Researcher: The target is small ribosomal subunit protein bS16 from Magnetococcus marinus: MAVCIRLARGGKKKKPVYSVVVADKRMARDGRFLEKLGQYIPMKEGGTFAINQERYAHWISQGAKPSETVGKLVAKQQNAAEA

The starting binder is an antibody Fv: VH: EVQLVESGGGLVQPGGSLRLSCAASGFTFSDYDMNWVRQAPGKGLEWVGEIENKANSYTTHYAESVKGRFTISRDDSKNSLYLQMNSLKTEDTAVYYCAREAVREDEDYERKLGFDPWGQGTTVTVSS VL: DIVMTQTPLSLSVTPGQPASISCKSSQSLFHIVDVYRLNWVLQKPGQSPQRLIYEASNRASGVPDRFSGSGSGTDFTLKISRVEAEDVGVYYCMQNWDNPTFGQGTKLEIK

Computed backbone of the complex, before any changes:
């Protein structure tokens, strides 16, 4: 089972709300998923990103592959926390 | 190979009507949002409107300058895009282009890659 | 509507010299993470417009690497590192964050 961590779209056409989800790569992008780890709202307060770090680390340790976008969001959050 | 060809331009009097067509080939037409863009003589590009793809229920959007007067439609079975222009004004004189909004499905979201291709354009002249 | 303002409106450049065109939007064109819905379009004399750059910095297929796009938020730049004769035409920025709008165009000429 190829497990990934990616965004799943919701919200309004001009105000998307993304769930950060763990899914099998074969699942539809905005369909079913295994677990919700967090949320990304790009238009709220300059981009609001929240993720359960403990659950994220768990899935990474199990071999889940984060998408390029999720990887960038996590990296940006880490850098901001260290500043 | 991916092509768009406009037709139906011509000379029309103010208050008249004209219907433009855009024939598409080389891609799955029903998967793409389609746009009309115009260019008045010696002027820049002006977006006229769009019609969304089949998955988005063919929803239309218009520039304020043409809203209520122009209607965009499409016939996916004929790979064709249309622009019905009513109550034409002299400021509607332009070359009219159809353009496809290029997209790519990414793992996380649908990417919009700008307008590609553009057609060759068809000329509409609104003059007394 | 989002207003797009280009500067300069005209450029005259000696072949082999660089060129730079600015585009400013009336609101942020931010979409997601580091992606901006800003495009550059070239219209060569007597031709239809053609795509150059999408998402602020990505070159379209077949566009030479002497063209580069950059910028974020509301401020964007198109650069041509060494202008060639075939680069003559009018350059437009276009946003597709909302209903598309174009800048006024920048006419590039060879001096």
């Amino acid at each position: 089972m190829a497990v990934c961590i990616r965004l799943a779209r919701g919200g309004k056409k001009k105000k998307p709300v993304y769930s950060v989800v763990v899914a099998d790569k074969r699942m539809a992008r905005d369909g079913r998923f295994l677990e919700k780890l967090g949320q990304y709202i790009p238009m709220k307060e300059g981009g609001t990103f929240a993720i359960n770090q403990e659950r994220y680390a768990h899935w990474i340790s199990q071999g889940a592959k984060p998408s390029e976008t999720v990887g960038k969001l996590v990296a940006k959050q880490q850098n901001a926390a260290e500043a | 190979e991916v092509q768009l060809v406009e037709s139906g331009g011509g000379l029309v009097q103010p208050g008249g009507s004209l219907r433009l067509s855009c024939a598409a080939s080389g891609f799955t037409f029903s998967d793409y949002d389609m746009n009309w863009v115009r260019q008045a003589p010696g002027k820049g590009l002006e977006w006229v409107g769009e019609i969304e793809n089949k998955a988005n229920s063919y929803t239309t959007h218009y520039a304020e300058s043409v809203k209520g007067r122009f209607t965009i439609s499409r016939d996916d079975s004929k790979n064709s895009l249309y622009l019905q222009m009513n109550s034409l004004k002299t400021e509607d004189t332009a070359v009219y282009y159809c353009a496809r909004e290029a997209v790519r499905e990414d793992e996380d979201y649908e990417r919009k890659l700008g307008f590609d291709p553009w057609g060759q354009g068809t000329t509409v002249t609104v003059s007394s | 509507d989002i207003v797009m303002t280009q500067t300069p409106l005209s450029l005259s450049v000696t072949p082999g010299q660089p060129a730079s065109i600015s585009c400013k939007s009336s609101q942020s064109l931010f979409h997601i993470v580091d992606v901006y819905r800003l495009n550059w379009v070239l219209q060569k004399p007597g031709q239809s417009p053609q795509r150059l750059i999408y998402e602020a910095s990505n070159r379209a297929s077949g566009v030479p690497d002497r063209f580069s796009g950059s910028g974020s938020g509301t401020d964007f730049t198109l650069k041509i590192s060494r202008v060639e004769a075939e680069d003559v035409g009018v350059y437009y920025c276009m946003q597709n964050w909302d209903n598309p709008t174009f800048g006024q165009g920048t006419k590039l000429e060879i001096k």

Where do they meet?

Modeller: The site has a basic region, including Lys13, Lys14 and Arg29, and a more hydrophobic one around Tyr18, Tyr40 and Pro42. Target residues carry no prefix; H: and L: mark the binder's heavy and light chains, each numbered sequentially. All structures and outcomes here are computed predictions, not laboratory measurements. Each candidate is built on and compared with the parent, the best design so far.

Researcher: In CDR-L3, L:Asp98 forms a salt bridge with Lys14. What does L:D98E do?

Modeller: It ranks about the same, so the parent stays. The longer glutamate only grazes Lys14, suggesting that this salt bridge is dispensable.

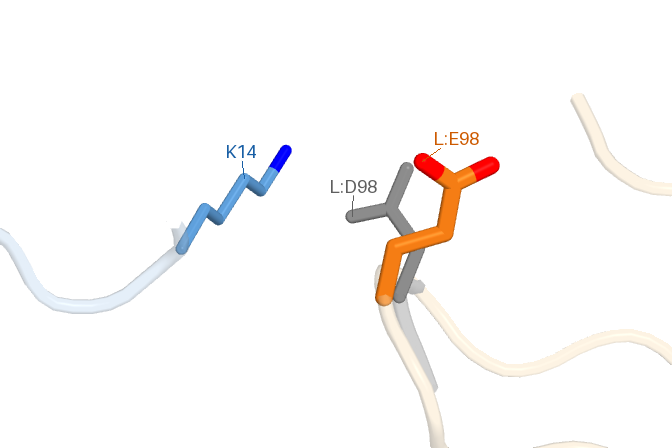
L:D98E beside Lys14, with the old side chain gray, the new one orange and the target blue. In every panel, a dashed line is a polar contact in that particular model; the text goes by what most predictions agree on, which may be fewer bonds.

Researcher: In CDR-L1, L:Phe30 rests against Pro42. What about L:F30L?

Modeller: It is predicted to be tolerated, without gain, and is not kept. Leucine lies against Gly46 instead, so the aromatic ring seems unnecessary.

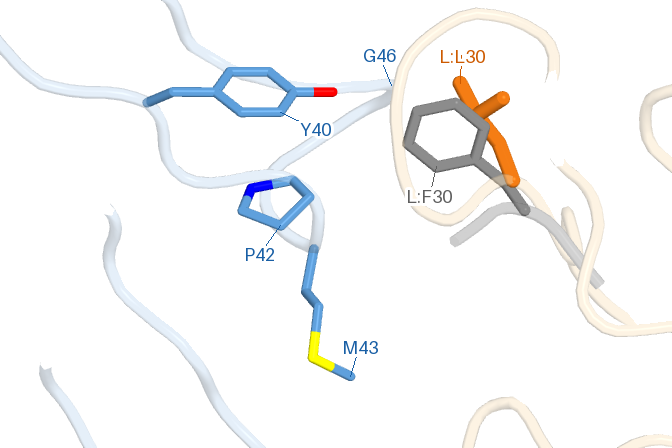
L:F30L with target Tyr40, Pro42, Met43 and Gly46.

Researcher: H:E107L replaces a CDR-H3 glutamate touching Arg6 and Ser67. How does it fare?

Modeller: Predicted affinity holds level, and the parent stays. Leucine meets Cys4, Lys25 and Ser67 as the binder shifts. Arg29 trades its salt bridge with H:Glu105 for one with H:Asp31, so gains may offset losses.

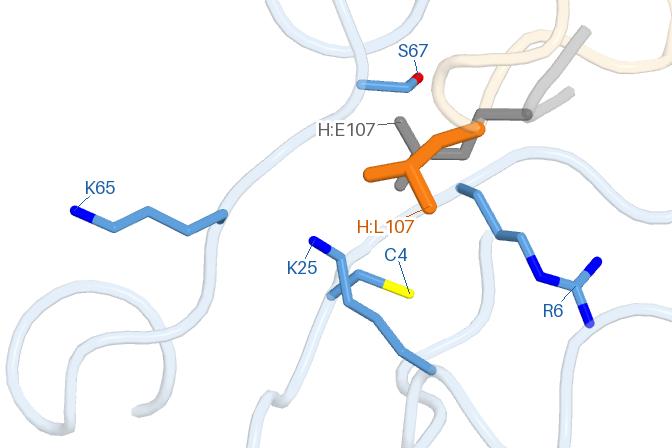
H:E107L with target Cys4, Arg6, Lys25 and Ser67.

Researcher: Consider H:A102L with L:H31F/W97R/N99D. Of the old residues, only L:His31 reaches the target, brushing Pro42.

Modeller: This candidate ranks alongside the parent and is set aside. L:Phe31 meets Tyr18, L:Arg97 meets Met43 and L:Asp99 pairs with Lys14, while H:Leu102 finds no lasting partner. The added contacts do not explain the lack of gain.

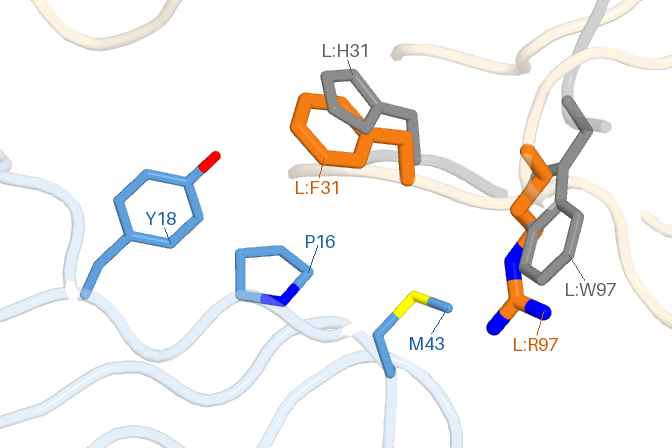
L:H31F/W97R with target Pro16, Tyr18 and Met43.

Researcher: And H:N56D/E105K/K112Y with L:W97R? Here only H:Glu105 has a steady contact, a salt bridge to Arg29.

Modeller: The combination ranks better and becomes the parent. In CDR-H2, H:Asp56 pairs with Arg9, while H:Tyr112 lies against Lys13 and L:Arg97 against Met43. H:Lys105 gives up the Arg29 bridge, but H:Asp33 and H:Glu50 gain bridges to Lys13 and Lys14, respectively. Better charge matching around these lysines and Arg9 may contribute, though this comparison cannot credit any one replacement.

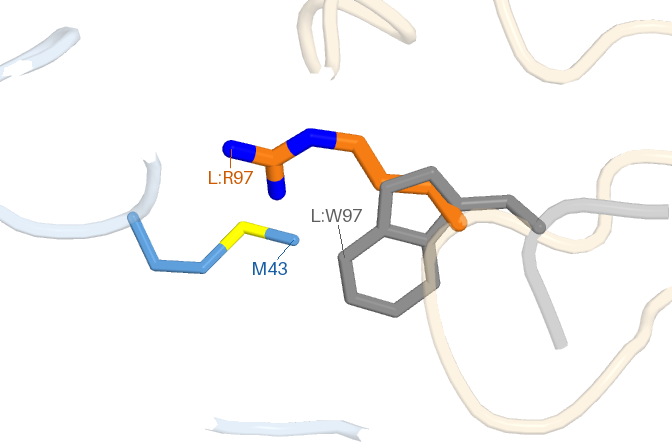
L:W97R with target Met43.

Researcher: L:His31 now skims Tyr18, Tyr40, Pro42 and Met43. What does L:H31F do alone?

Modeller: Predicted affinity rises, and the replacement is carried forward. Phenylalanine settles against Pro16 and Met43, with a hydrogen bond between its backbone and that of Met43. Its nonpolar ring probably suits this patch better than polar histidine. The earlier combination containing it gains nothing, so context seems to matter.

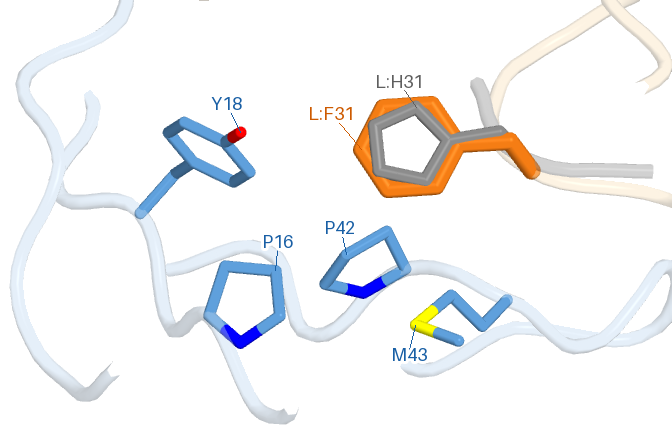
L:H31F with target Pro16, Tyr18, Pro42 and Met43.

Researcher: L:Tyr36 hydrogen-bonds to Glu45. What follows from L:Y36M?

Modeller: It is expected to help and joins the parent. Methionine has no stable target contact, but its CDR-L1 neighbours rearrange. L:Phe30 leaves Met43, Lys44 and Glu45, L:Phe31 gains Tyr18 and a backbone hydrogen bond to Tyr40, and L:Ile32 reaches Thr69. Releasing Glu45 may let the loop seat better.

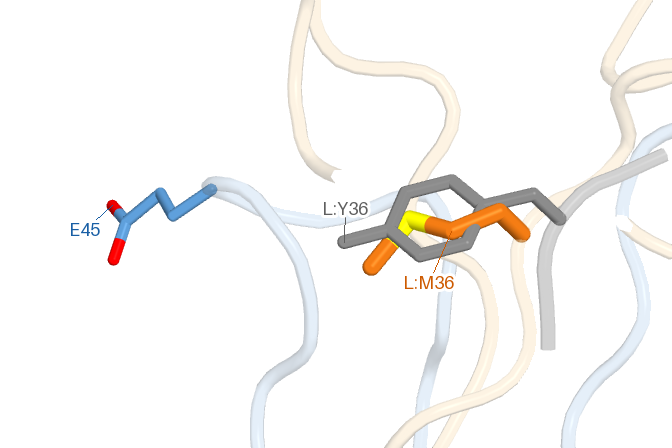
L:Y36M with target Glu45.

Researcher: What about H:D108V with L:F30L/F31I/R97M?

Modeller: In the parent, H:Asp108 hydrogen-bonds to Ser67, Thr69 and the Leu7 backbone. L:Phe30 grazes Tyr40, Gly46 and Lys76; L:Phe31 covers Pro16, Tyr18, Pro42 and Met43; L:Arg97 touches Met43 and bonds to the Pro42 backbone. The candidate ranks far worse and is dropped. H:Val108 touches Arg6 and Leu7 but has no polar side chain for those bonds. L:Ile31 packs only against Pro42, and L:Met97 loses the Pro42 bond. Any of these losses could contribute.

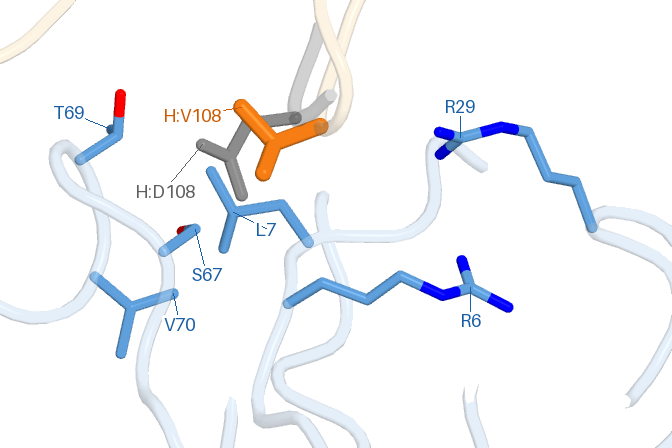
H:D108V with target Arg6, Leu7, Ser67 and Thr69.

Researcher: H:Glu107 sits against Ser67. How does H:E107P compare?

Modeller: It is neutral in the calculation, so the parent stays. Proline only brushes Arg6, Leu7 and Arg29. With leucine also tolerated, this side chain probably contributes little.

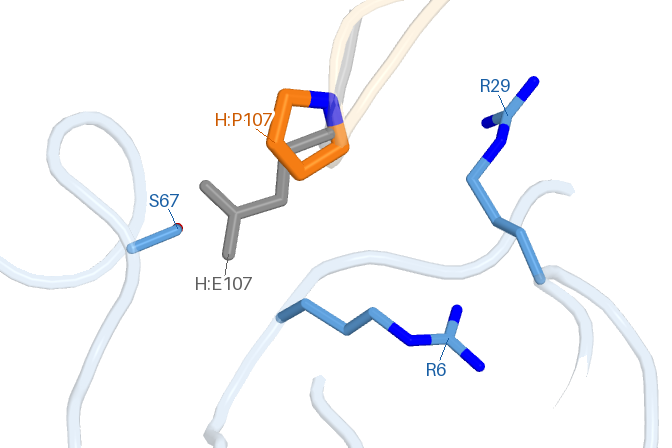
H:E107P with target Arg6, Arg29 and Ser67.

Researcher: L:Val33 leans on Lys72 and Leu73 in a target helix. And L:V33W?

Modeller: Predicted affinity falls, so valine stays. Tryptophan keeps Lys72 but exchanges Leu73 for Lys76, and L:Phe31 loses Pro16. The large ring may fit poorly against the helix and disturb the loop.

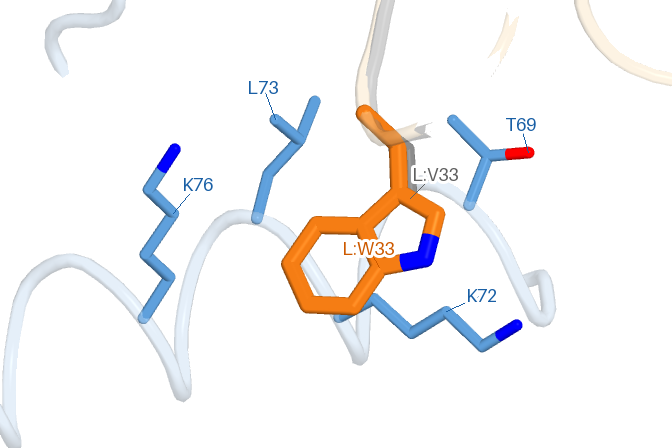
L:V33W with target Lys72, Leu73 and Lys76.

Researcher: Take H:K105P/D106G with L:F30L/F31H. H:Lys105 grazes Arg29, the H:Asp106 backbone bonds to it, L:Phe30 makes only glancing contacts, and L:Phe31 covers its hydrophobic patch.

Modeller: The set is disfavored by the calculation and not kept. H:Gly106 preserves the backbone bond, but L:Leu30 disengages and L:His31 merely skims the patch. Weaker packing there is a plausible cause, although the replacements are not separated.

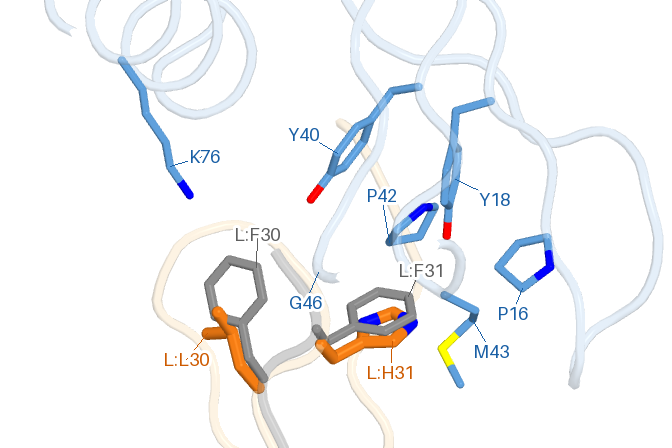
L:F30L/F31H with target Pro16, Tyr18, Tyr40, Pro42 and Met43.

Researcher: What of L:F30L/F31V/R97W/N99D? It changes the same two phenylalanines, plus L:Arg97 on Pro42 and Met43, and L:Asn99, which brushes Lys14.

Modeller: It is predicted to be very damaging, and the parent stays. L:Val31 and L:Trp97 each pack only against Met43, and L:Asp99 has no steady partner. The binder shifts, and H:Asp56 swaps Arg9 for Lys13. Poorer light-chain anchoring may unsettle the heavy chain too.

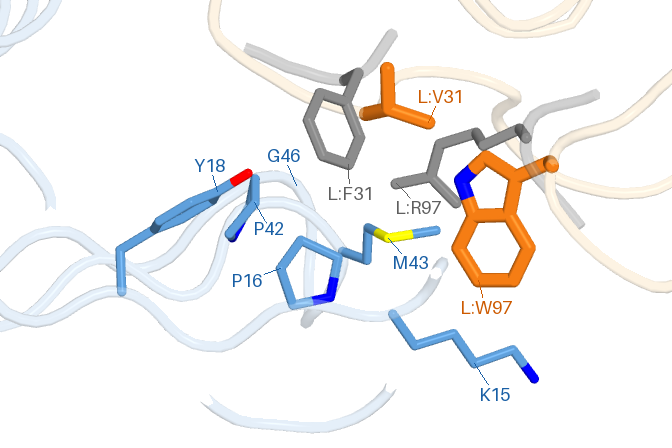
L:F31V/R97W with target Pro16, Tyr18, Pro42 and Met43.

Researcher: H:E107D shortens the acid lying against Ser67. What happens?

Modeller: The ranking is essentially unchanged, so glutamate stays. Aspartate forms a salt bridge with Arg29, and H:Glu110 gains one with Arg9. Extra ion pairs may bring little when they must replace favorable contacts with water.

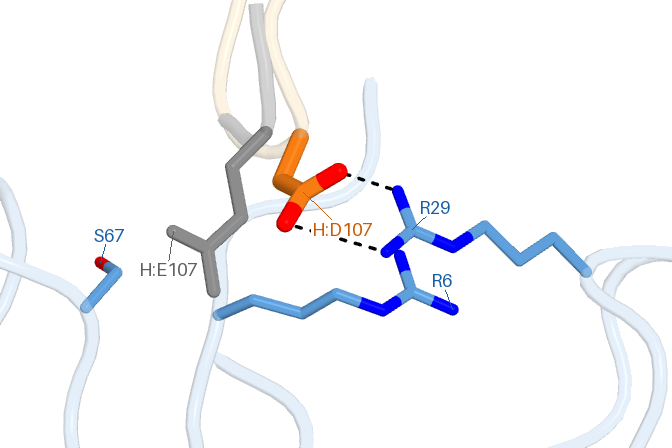
H:E107D with target Arg6, Arg29 and Ser67.

Researcher: And H:V103P/K105P/D106G with L:F31H? H:Val103 has no lasting contact, H:Lys105 and H:Asp106 adjoin Arg29, and L:Phe31 spans its patch.

Modeller: Predicted affinity falls sharply, and the candidate is dropped. None of the new heavy-chain residues holds the target, so the H:Asp106 backbone bond is gone. L:His31 keeps Pro42 and the Tyr40 bond. Prolines restrict a backbone while glycine loosens it, so a reshaped CDR-H3 may compound the reduced packing.

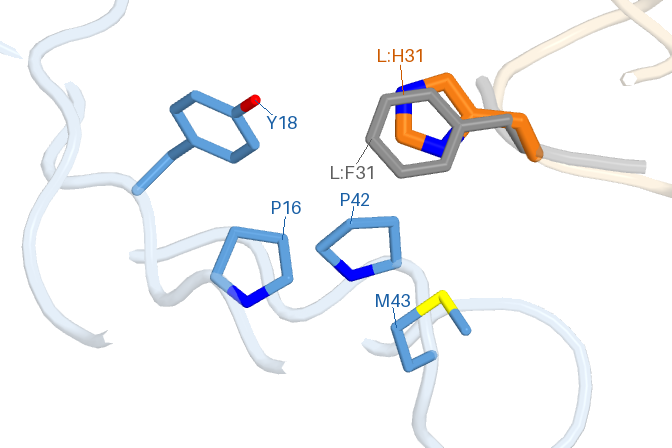
L:F31H with target Pro16, Tyr18, Pro42 and Met43.

Researcher: What does L:F31H do by itself, replacing the ring that touches Pro16, Tyr18, Pro42 and Met43?

Modeller: It is expected to hurt, so phenylalanine stays. Histidine retains only Pro42, and neighbouring L:Ile32 moves off Thr69 and Leu73. This isolates the position and supports the inference that a broad nonpolar ring fits it best.

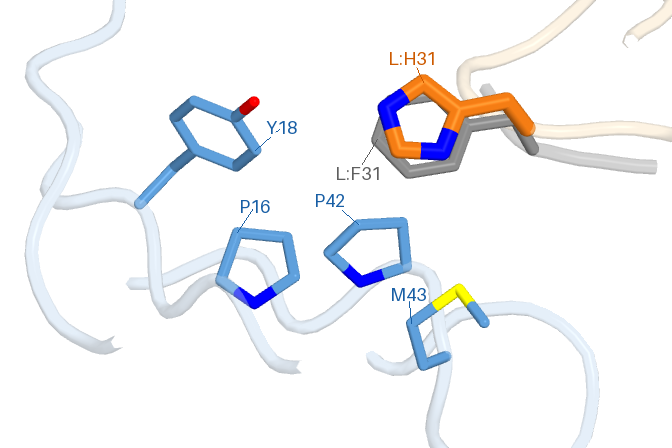
L:F31H beside target Pro16, Tyr18, Pro42 and Met43.

Researcher: H:Glu110 forms a salt bridge with Arg29 but also lies near negatively charged Asp30. How does H:E110Y fare?

Modeller: It is strongly disfavored by the calculation and not kept. Tyrosine finds no stable contact, while L:Phe31 loses Tyr18 and L:Ile32 loses Thr69 and Leu73. The acid's attraction to this basic region probably outweighs repulsion from Asp30 and may help position the whole binder.

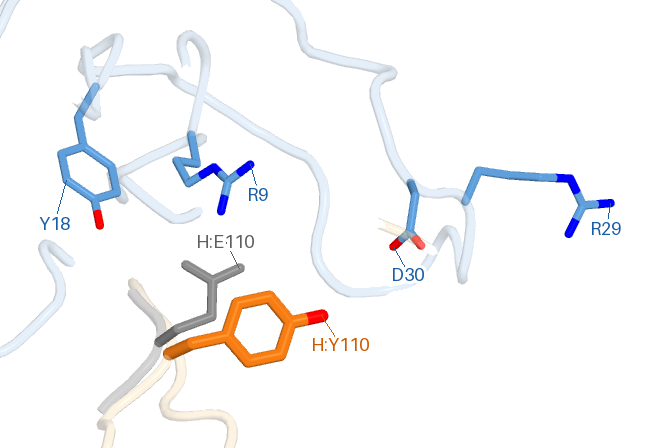
H:E110Y with target Arg9, Tyr18, Arg29 and Asp30.

Researcher: Consider H:D33Q/D108M/E110W with L:I32W. H:Asp33 pairs with Lys13, H:Asp108 bonds to Leu7, Ser67 and Thr69, H:Glu110 pairs with Arg29, and L:Ile32 touches Tyr40, Thr69 and Leu73.

Modeller: It ranks far worse, leaving the parent in place. In a shifted pose, H:Gln33 bonds to Lys14, H:Trp110 meets Lys13, and both H:Met108 and L:Trp32 spread over Leu7, Tyr18 and nearby residues. The new packing apparently cannot make up for the acids' salt bridges and hydrogen bonds, though the individual costs are unresolved.

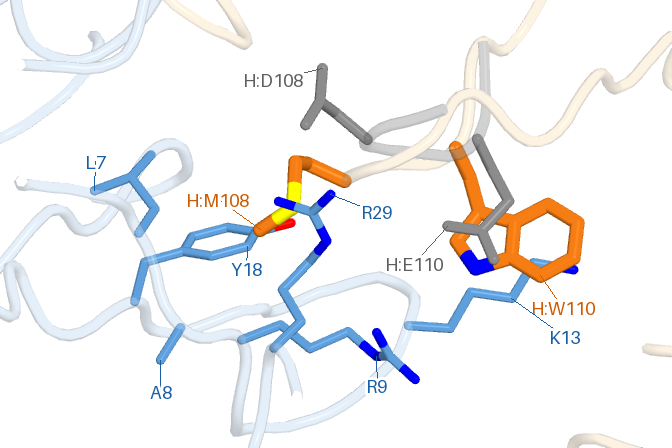
H:D108M/E110W with target Leu7, Lys13, Tyr18 and Arg29, the old binder overlaid on the new pose.

Researcher: H:Lys105 lightly touches Arg29. What about H:K105E, restoring the starting residue?

Modeller: It ranks worse, so lysine stays. Glutamate regains the Arg29 salt bridge, but L:Phe31 loses Tyr18 and its Tyr40 bond, and L:Ile32 loses Thr69. The local contact does not explain the result; the bridge may come at the expense of CDR-L1's fit.

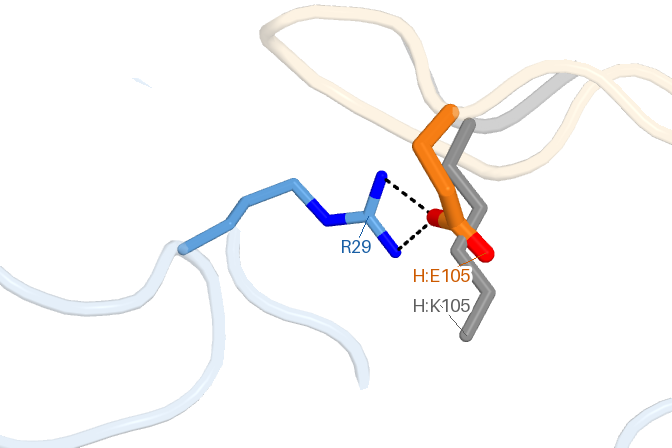
H:K105E with target Arg29.

Researcher: Which design is best overall?

Modeller: The one carrying H:N56D/E105K/K112Y and L:H31F/Y36M/W97R, which ranks far better than the start and has a confidently predicted interface: VH: EVQLVESGGGLVQPGGSLRLSCAASGFTFSDYDMNWVRQAPGKGLEWVGEIENKADSYTTHYAESVKGRFTISRDDSKNSLYLQMNSLKTEDTAVYYCAREAVRKDEDYERYLGFDPWGQGTTVTVSS VL: DIVMTQTPLSLSVTPGQPASISCKSSQSLFFIVDVMRLNWVLQKPGQSPQRLIYEASNRASGVPDRFSGSGSGTDFTLKISRVEAEDVGVYYCMQNRDNPTFGQGTKLEIK

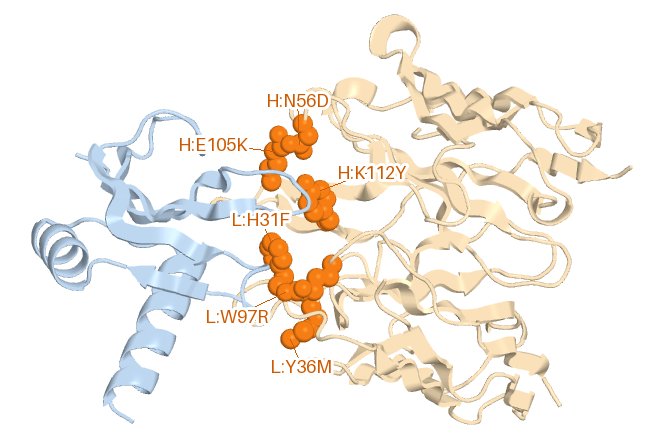
The final complex, with the target pale blue, the binder pale orange and side chains that differ from the start as orange spheres.

Researcher: What does this target want from a binder?

Modeller: The predictions favor heavy-chain acids facing the basic region: H:Asp33, H:Glu50 and H:Glu101 around Lys13 and Lys14, H:Asp56 at Arg9, and H:Glu110 at Arg29. Of these, only H:Glu110 is supported by a single replacement. They also appear to favor a short hydrogen-bond acceptor, H:Asp108, at Leu7, Ser67 and Thr69, along with H:Tyr112 at Lys13 and L:Arg97 at Pro42 and Met43, though that evidence comes from combinations.

In CDR-L1, they favor a nonpolar aromatic, L:Phe31, on the hydrophobic patch, with compact L:Ile32 and L:Val33 against the helix. L:Met36 and H:Lys105 are preferred to residues that bond directly to the target, while H:Glu107 accepts varied replacements.

The predictions argue against histidine in place of L:Phe31, tryptophan in place of L:Val33, and exchanging the central acids for hydrophobic or aromatic side chains. They also suggest judging any added salt bridge by what happens to the rest of the interface.